Some protein surfaces offer a binder one kind of chemistry. This one mixes two. Aromatic and other greasy side chains form a broad patch that wants to be covered, while acidic and basic residues are scattered around it, each costly to bury without a partner. A good binder has to fill the first and satisfy the second, often from neighboring turns of the same helix.

The target is a TfoX/Sxy family protein from Hyphomonadaceae, and the sequence shown may be only one domain of it. The starting binder is a 67-residue minibinder with three helices. Both the structures and the outcomes below are computed, by predicting each complex and scoring its interface; nothing has been measured.

Target sequence: MTKQDNPFHTYVEDLFANLGRIRIRKMFGGAGVYSGEDMFALIDQDQIYVKSDDALKADLVDEGGQPFEWTNPNTGKTITMSYVSLPVNALDDRDEASGWARKALDVAVQARRAKVKSPRRTTF

Starting binder sequence: QPEVSEEDLEAFLSRIEDAETVEEREELMREFRRFMRNHRVSRELRRLVLIIYIELMEMLEEAAEEQ

This is the structural model for those sequences.
């Protein structure tokens, strides 16, 4: 181990071991979890949030997952990202966690493909 | 080092919505990284900073696929 190893990042790498090789990149305020080019999860204060579409979000929330949000304390306005926390029962179960992560990776891959197929247009 | 204000971060969010070209998006990411290296972030704004960074990352990935 190097002196720069993050114990929580090591835990996440082990938790998702059944997914294959992943890479964790530090970001301002947290970290991103990648498979190849695709960010399928994020880390915020030792919490794991996985990239979700509407269907996966519904499944995760049904199991107790929470959407990743920030609420402006002055206006009460909430910004919500399409990321949902892993259910508690997945946090010590490599098979369960990797099952969720694989679905999140599929979401990330499909989102990338959708943007290529339907590029933005400039309007005037 | 000065602290990041909510107004600073809201300005970045507005510029994210307005950026349309690859060059605009790349410059915005460079400005955001420089800004964050020169400021301290309160605990209450830390998550907003992460949101902005992820949005910028995703926008840059979108621009790369368009080329």
């Amino acid at each position: 181990m190097t002196k720069q190893d993050n114990p929580f990042h090591t835990y996440v790498e082990d938790l998702f071991a059944n997914l294959g090789r992943i890479r964790i990149r530090k970001m301002f305020g947290g970290a991103g979890v990648y498979s190849g080019e695709d960010m399928f999860a994020l880390i915020d204060q030792d919490q794991i949030y996985v990239k979700s579409d509407d269907a996966l979000k519904a499944d995760l929330v049904d199991e107790g997952g929470q959407p990743f949000e920030w609420t402006n304390p002055n206006t009460g306005k909430t910004i919500t990202m399409s990321y949902v926390s892993l259910p508690v029962n997945a946090l010590d179960d490599r098979d369960e966690a990797s099952g969720w992560a694989r679905k999140a990776l599929d979401v990330a891959v499909q989102a990338r493909r959708a943007k290529v197929k339907s590029p933005r247009r400039t309007t005037f | 080092q000065p602290e990041v204000s909510e107004e600073d971060l809201e300005a970045f969010l507005s510029r994210i919505e307005d950026a349309e070209t690859v060059e605009e998006r790349e410059e915005l990411m460079r400005e955001f990284r420089r800004f964050m290296r020169n400021h301290r972030v309160s605990r209450e704004l830390r998550r907003l900073v992460l949101i902005i960074y992820i949005e910028l990352m995703e926008m840059l990935e979108e621009a790369a696929e368009e080329q």

Helix 3 of the binder does most of the work. Its Leu50, Ile51 and Ile54 cover target residues such as Phe68, Ile79 and Met81, while its Arg46 and Arg47 pair with the target's Asp44. Helix 2 reaches the target's Phe28, and helix 1 lies near Asn72 and Asn74. All mutations are in the binder, and each variant is compared with the incumbent, the best design so far.

### I51V and E65A

The first variant carries two mutations in helix 3. Ile51 lies against the target's Phe68, Ile79 and Met81. Glu65 rests on the target's Arg112 but is also close to Glu37, which has the same charge.

Binding is evaluated for I51V with E65A, a pair predicted to hurt it. The starting design remains the incumbent. Val51 no longer reaches Ile79, and Ala65 has no lasting contact. Both side chains are smaller, which probably leaves the target less well covered, but the pair can't say which loss matters more.

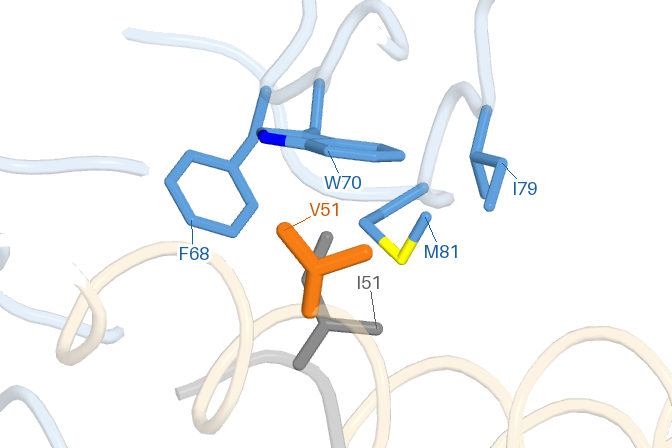
Close-up of I51V, with the old side chain in gray, the new one in orange and the target's Phe68, Trp70, Ile79 and Met81 in blue. Each close-up shows one of several predicted models, with close polar atoms joined by dashes; some don't hold up in repeat predictions, and the text doesn't count them.

### I51Y

The same isoleucine is now replaced on its own, by a larger aromatic residue. The starting contacts are again the target's Phe68, Ile79 and Met81.

For I51Y, the predicted direction of binding is downward, and the incumbent stays. Tyr51 keeps Ile79 and Met81 but gives up Phe68. The likely reason is size and polarity: tyrosine is bulkier than isoleucine and brings a hydroxyl into a greasy spot.

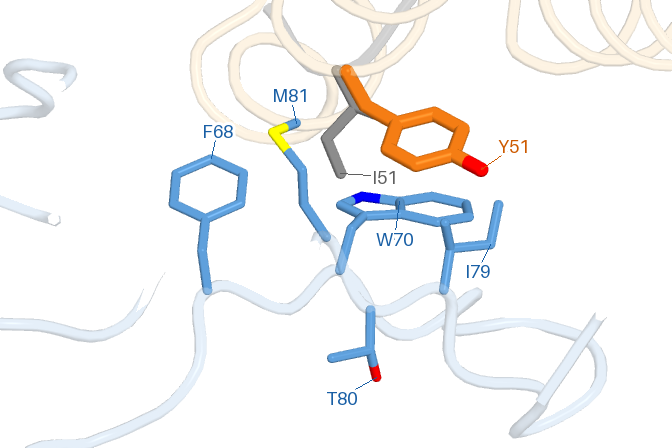
Close-up of I51Y beside the target's Phe68, Trp70, Ile79, Thr80 and Met81.

### E6L

Attention moves to helix 1, where Glu6 hydrogen-bonds to the target's Asn72 and Asn74. The mutation trades this charged residue for a greasy one.

For the E6L variant, binding to the target probably improves, so E6L is carried forward in the new incumbent. Leu6 drops the asparagines and lies against the target's Trp70 and Pro73 instead. Elsewhere, the binder's Glu17 gains a hydrogen bond to the backbone of Phe124. A plausible reason is that leucine suits a large aromatic neighbor like Trp70 better than a charged side chain does.

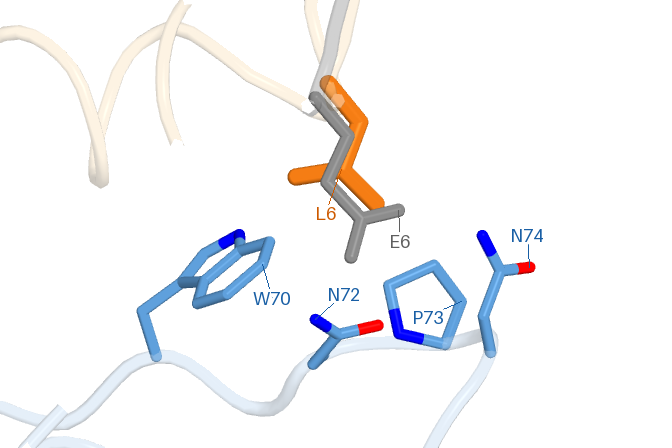
Close-up of E6L beside the target's Trp70, Asn72, Pro73 and Asn74.

### E10D and Y53F

Glu10, in helix 1, hydrogen-bonds to the target's Asn72. Tyr53, in helix 3, sits against the target's Met27 and Phe28. One mutation shortens an acid; the other removes a hydroxyl from an aromatic ring.

The predicted affinity class for E10D with Y53F is unaltered, and the incumbent is kept. Asp10 loses its bond to Asn72, presumably because it is shorter, while Phe53 keeps both of Tyr53's contacts. Some neighboring contacts shift, with no clear net effect.

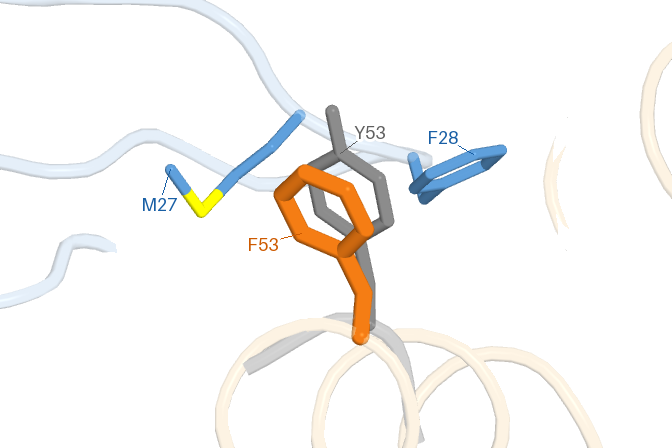
Close-up of Y53F beside the target's Met27 and Phe28.

### L50P

Leu50 is in the middle of helix 3, where it touches the target's Met27, Gly29, Gly30 and Asp44. The mutation puts a proline there.

Binding is evaluated for L50P, which is predicted to hurt it; the incumbent stays. Pro50 touches Phe68 but loses all four of the leucine's contacts, and helix 1 loses its hold on Phe124. Proline can't make the usual backbone hydrogen bond within a helix, so a disturbed helix 3 is the likely cause.

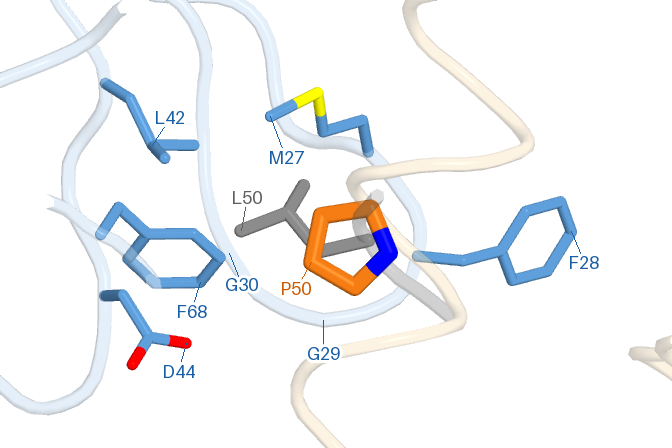
Close-up of L50P beside the target's Met27, Phe28, Gly29, Gly30, Leu42, Asp44 and Phe68.

### L13H and E55R

Leu13, in helix 1, covers the target's Phe124. Glu55, in helix 3, touches Met81, Thr122 and Phe124 and hydrogen-bonds to Thr122.

Predicted binding for L13H with E55R moves in neither direction, and the incumbent is kept. His13 still touches Phe124. Arg55 keeps Met81 but now sits near the target's Arg121, where two positive charges should repel. That cost is not visible in the overall result, and the contacts don't explain why.

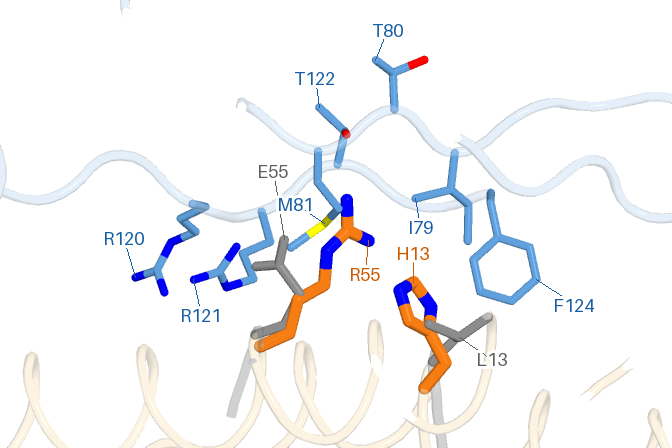
Close-up of L13H and E55R beside the target's Ile79, Thr80, Met81, Arg120, Arg121, Thr122 and Phe124.

### L6I

Leu6, now part of the incumbent, lies against the target's Trp70 and Pro73. Here it becomes isoleucine, the same size but branched closer to the backbone.

For the L6I variant, predicted binding probably persists unchanged, and Leu6 stays. Ile6 keeps Pro73 but loses Trp70, and the binder's Arg46 loses its hydrogen bond to the backbone of Gly29. The similar size and greasiness of the two side chains may be why so little changes overall.

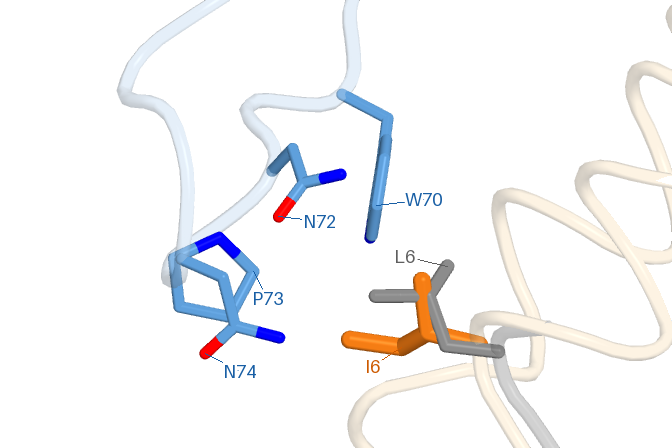
Close-up of L6I beside the target's Trp70, Asn72, Pro73 and Asn74.

### E44P and E62R

Glu44, near the start of helix 3, uses its own backbone to hydrogen-bond with the target's Trp70. Further along, the side chain of Glu62 hydrogen-bonds to the backbone of Arg120.

The predicted affinity class for E44P with E62R is unaltered, so neither mutation is adopted. Pro44 keeps the backbone bond to Trp70, which never depended on the glutamate side chain. Arg62 has no lasting contact, as might be expected of a positive charge placed near the target's arginines.

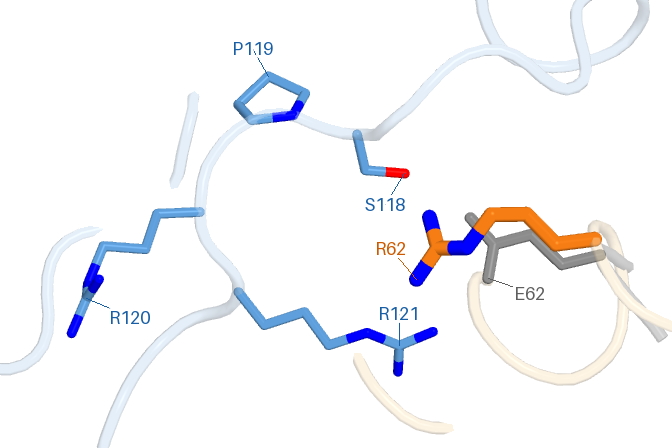
Close-up of E62R beside the target's Ser118, Pro119, Arg120 and Arg121.

### L13D and E58Q

Leu13 again starts out against the target's Phe124. Glu58, in helix 3, forms a salt bridge with Lys51 and a hydrogen bond to Tyr83.

Binding is evaluated for L13D with E58Q, a pair predicted neither to help nor to hurt it. The incumbent stays. Asp13 gains a salt bridge with the target's Arg121 and still touches Phe124. Gln58, which has no charge, loses both of the glutamate's bonds and makes only faint contact with Lys51 and Ser118. One salt bridge gained and one lost may roughly cancel.

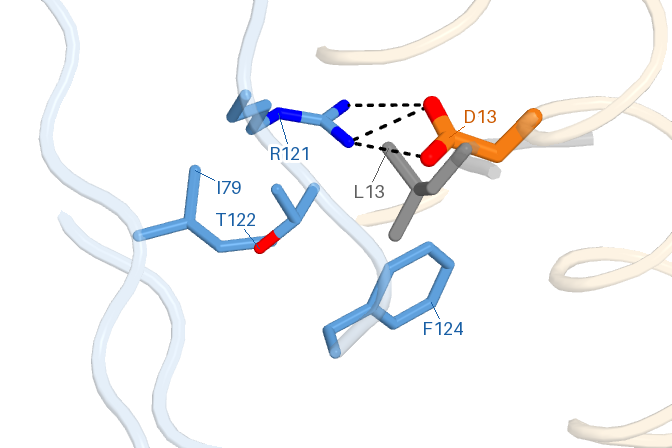
Close-up of L13D beside the target's Ile79, Arg121, Thr122 and Phe124.

### V41L and I54V

Val41 is in the loop before helix 3 and has no lasting contact with the target. Ile54, in helix 3, touches the target's Met39, Leu42 and Met81.

For V41L with I54V, the predicted direction of binding is upward, and both mutations are carried forward in a new incumbent. Leu41 only grazes Gly29. Val54 keeps Met39 and Met81, and exchanges Leu42 for Tyr83. The binder's Leu45 also gains Trp70, while Leu6 loses Pro73. These modest shifts don't clearly explain the gain, and the credit can't be divided between the two.

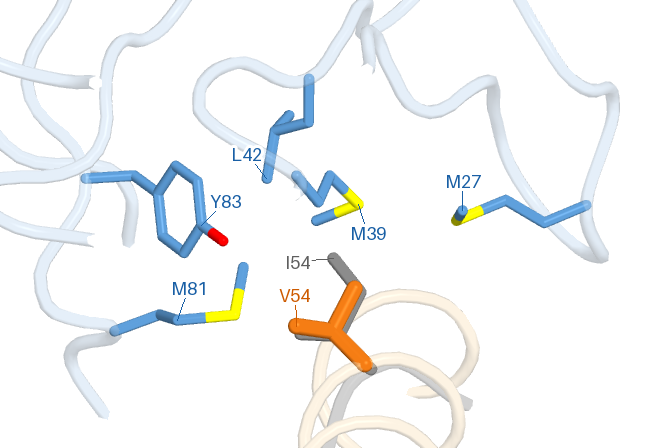
Close-up of I54V beside the target's Met27, Met39, Leu42, Met81 and Tyr83.

### V49A

Val49, in helix 3, lies against the target's Phe28. The mutation trims it to alanine.

For the V49A variant, binding to the target probably deteriorates, and the incumbent stays. Ala49 has only a faint contact with Phe28. Arg46 also loses its hydrogen bond to the backbone of Gly29, and Leu45 loses Trp70. The simplest inference is that alanine is too small to cover Phe28 well.

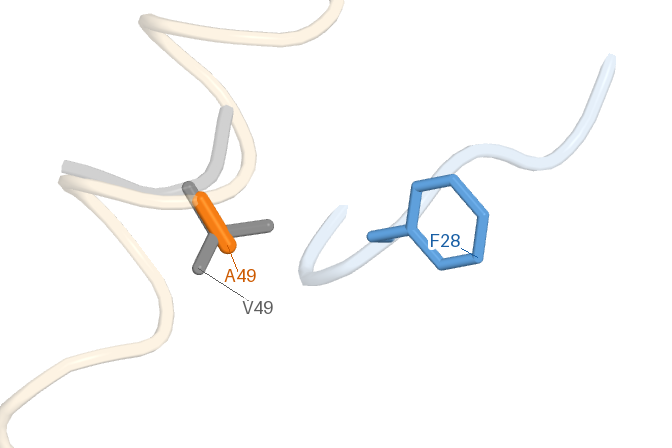
Close-up of V49A beside the target's Phe28.

### L48F and E65Q

Leu48 covers the target's Trp70. Glu65 touches Arg112 and, in this incumbent, forms a salt bridge with it, though Glu37 is still close by.

The predicted affinity class for L48F with E65Q is compromised, and the incumbent is kept. Phe48 holds Trp70 and adds Ile79. Gln65 still touches Arg112, but without a charge it can't form the salt bridge, which may account for part of the loss. Helix 1 also lets go of Phe124 at Leu13.

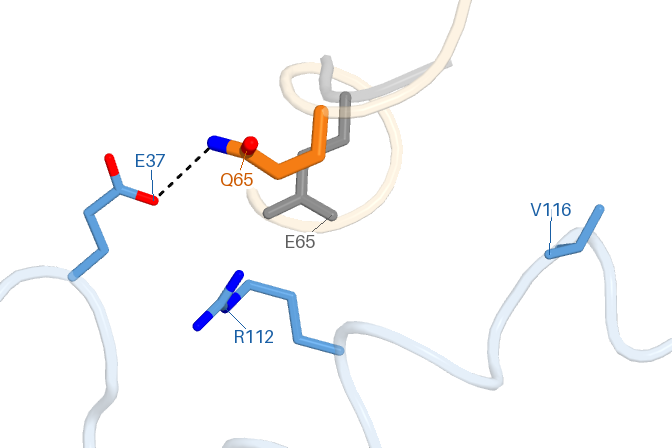
Close-up of E65Q beside the target's Glu37, Arg112 and Val116.

### I51Y and E66R

I51Y returns, now on the newer incumbent and alongside a second mutation. Ile51 still covers Phe68, Ile79 and Met81. Glu66, near the end of helix 3, has faint contact with the target's Lys115 and Val116.

Binding is evaluated for I51Y with E66R, a pair predicted to hurt it badly. The incumbent stays. Tyr51 again loses Phe68, and Arg66 only brushes Ser118. A bulky, polar tyrosine in a greasy spot probably contributes, as it may have when tried alone, but the share due to E66R is unknown.

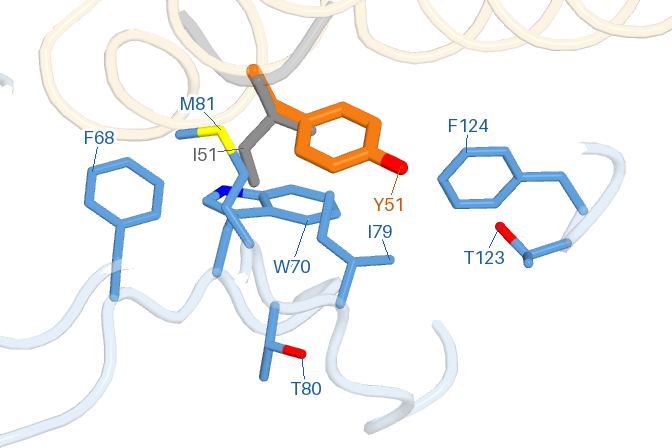
Close-up of I51Y beside the target's Phe68, Trp70, Ile79, Thr80, Met81, Thr123 and Phe124.

### L6A and M36S

Leu6 lies against the target's Trp70, and Met36, in helix 2, against Phe28. Both become much smaller, and serine is also polar.

For L6A with M36S, the predicted direction of binding is sharply downward, so the incumbent stays. Ala6 and Ser36 still touch the same target residues, but the whole predicted pose shifts, and Leu13 loses Phe124. Losing greasy bulk at two places is the likely cause, though neither mutation can be blamed alone.

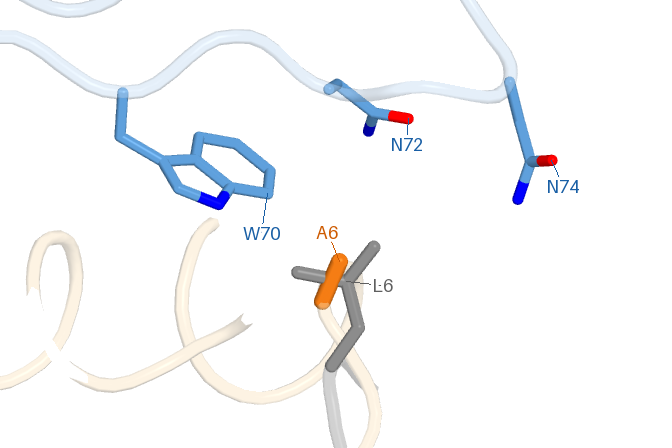
Close-up of L6A beside the target's Trp70, Asn72 and Asn74.

### L50Y and Y53V

Leu50 now touches the target's Met27, Gly29, Gly30 and Phe68, and Tyr53 covers Met27 and Phe28. The variant moves the aromatic ring from position 53 to position 50.

For this variant, binding to the target probably deteriorates, and the incumbent is kept. Tyr50 gains Leu42 and Asp44, plus hydrogen bonds to the backbone of Ala31 and Ile43. Val53 keeps Phe28 but loses Met27. The new bonds evidently don't make up the difference; the smaller, non-aromatic Val53 may be one reason.

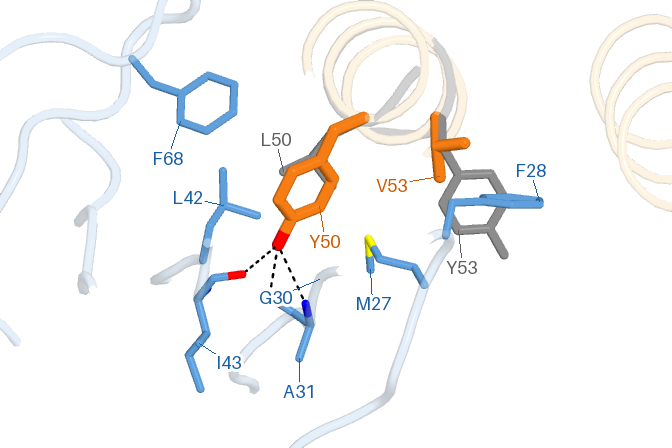
Close-up of L50Y and Y53V beside the target's Met27, Phe28, Gly30, Ala31, Leu42, Ile43 and Phe68.

### L50I

Leu50 is mutated once more, this time alone and to a residue of equal size. It starts with the same contacts: Met27, Gly29, Gly30 and Phe68.

The predicted affinity class for L50I is unaltered, and Leu50 stays. Ile50 keeps Gly29 and Phe68, gains Asp44, and loses Met27 and Gly30. Similar bulk and greasiness probably explain the small effect.

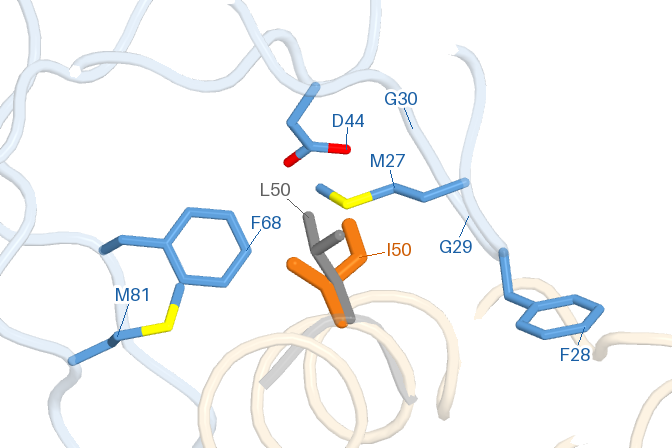
Close-up of L50I beside the target's Met27, Phe28, Gly29, Gly30, Asp44, Phe68 and Met81.

### E17F and E20D

Glu17, at the end of helix 1, touches the target's Thr123 and Phe124. Its backbone hydrogen-bonds to Arg121, and its side chain to the backbone of Phe124. Glu20, in the following loop, has no lasting contact.

Binding is evaluated for E17F with E20D, a pair predicted to hurt it. The incumbent stays. Phe17 loses every one of those contacts, and Asp20 makes none. Phenylalanine's side chain can't hydrogen-bond, which probably matters here.

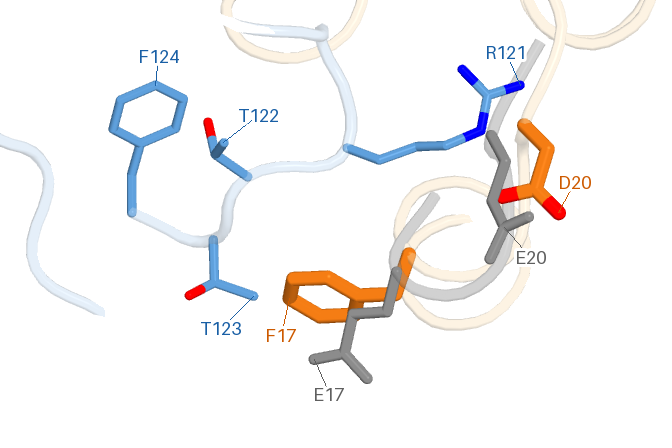
Close-up of E17F and E20D beside the target's Arg121, Thr122, Thr123 and Phe124.

### The final design

The best design overall is the incumbent set by V41L and I54V. With E6L, it differs from the start at three positions. It is predicted to bind better than the starting design, and its modelled interface is confident.

Final binder sequence: QPEVSLEDLEAFLSRIEDAETVEEREELMREFRRFMRNHRLSRELRRLVLIIYVELMEMLEEAAEEQ

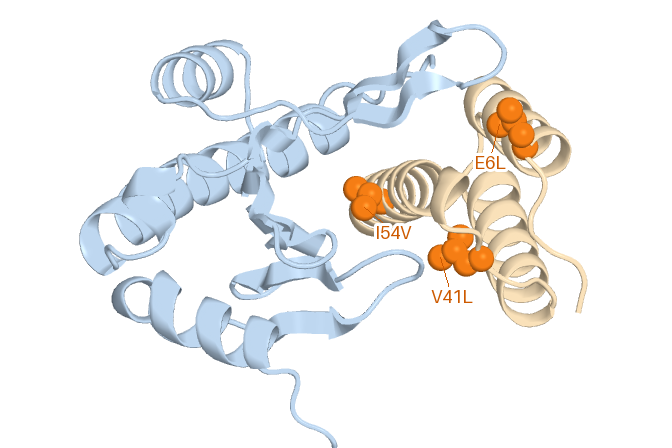
The whole final complex, with the target in pale blue, the binder in pale orange and the side chains that differ from the start as orange spheres.

### What this target wants from a binder

The predictions favor a greasy face on helix 3, fitted by size. Position 51 wants isoleucine: tyrosine is predicted to be worse alone, and valine is worse in a pair. Position 50 accepts leucine or isoleucine but not proline. Position 49 needs more bulk than alanine to cover Phe28. Position 53 seems to want an aromatic ring, though both of its tests came in pairs. Valine at 54 belongs to a winning pair, so its own value is unproven.

On helix 1, position 6 favors a greasy side chain near Trp70 over glutamate, with leucine and isoleucine about equal. Glu17 looks worth keeping for its bonds near Phe124.

Charge needs more caution. Arg46 and Arg47 suit Asp44 on paper, but neither was mutated. Glu65 faces Arg112, and both variants that removed its charge fared worse, each with a second mutation. Positions 13, 44, 55, 58 and 62 tolerated changes in pairs, so a visible contact there is not proof of need.

The things to avoid are proline within helix 3, extra bulk at 51, and trimming several greasy contacts at once.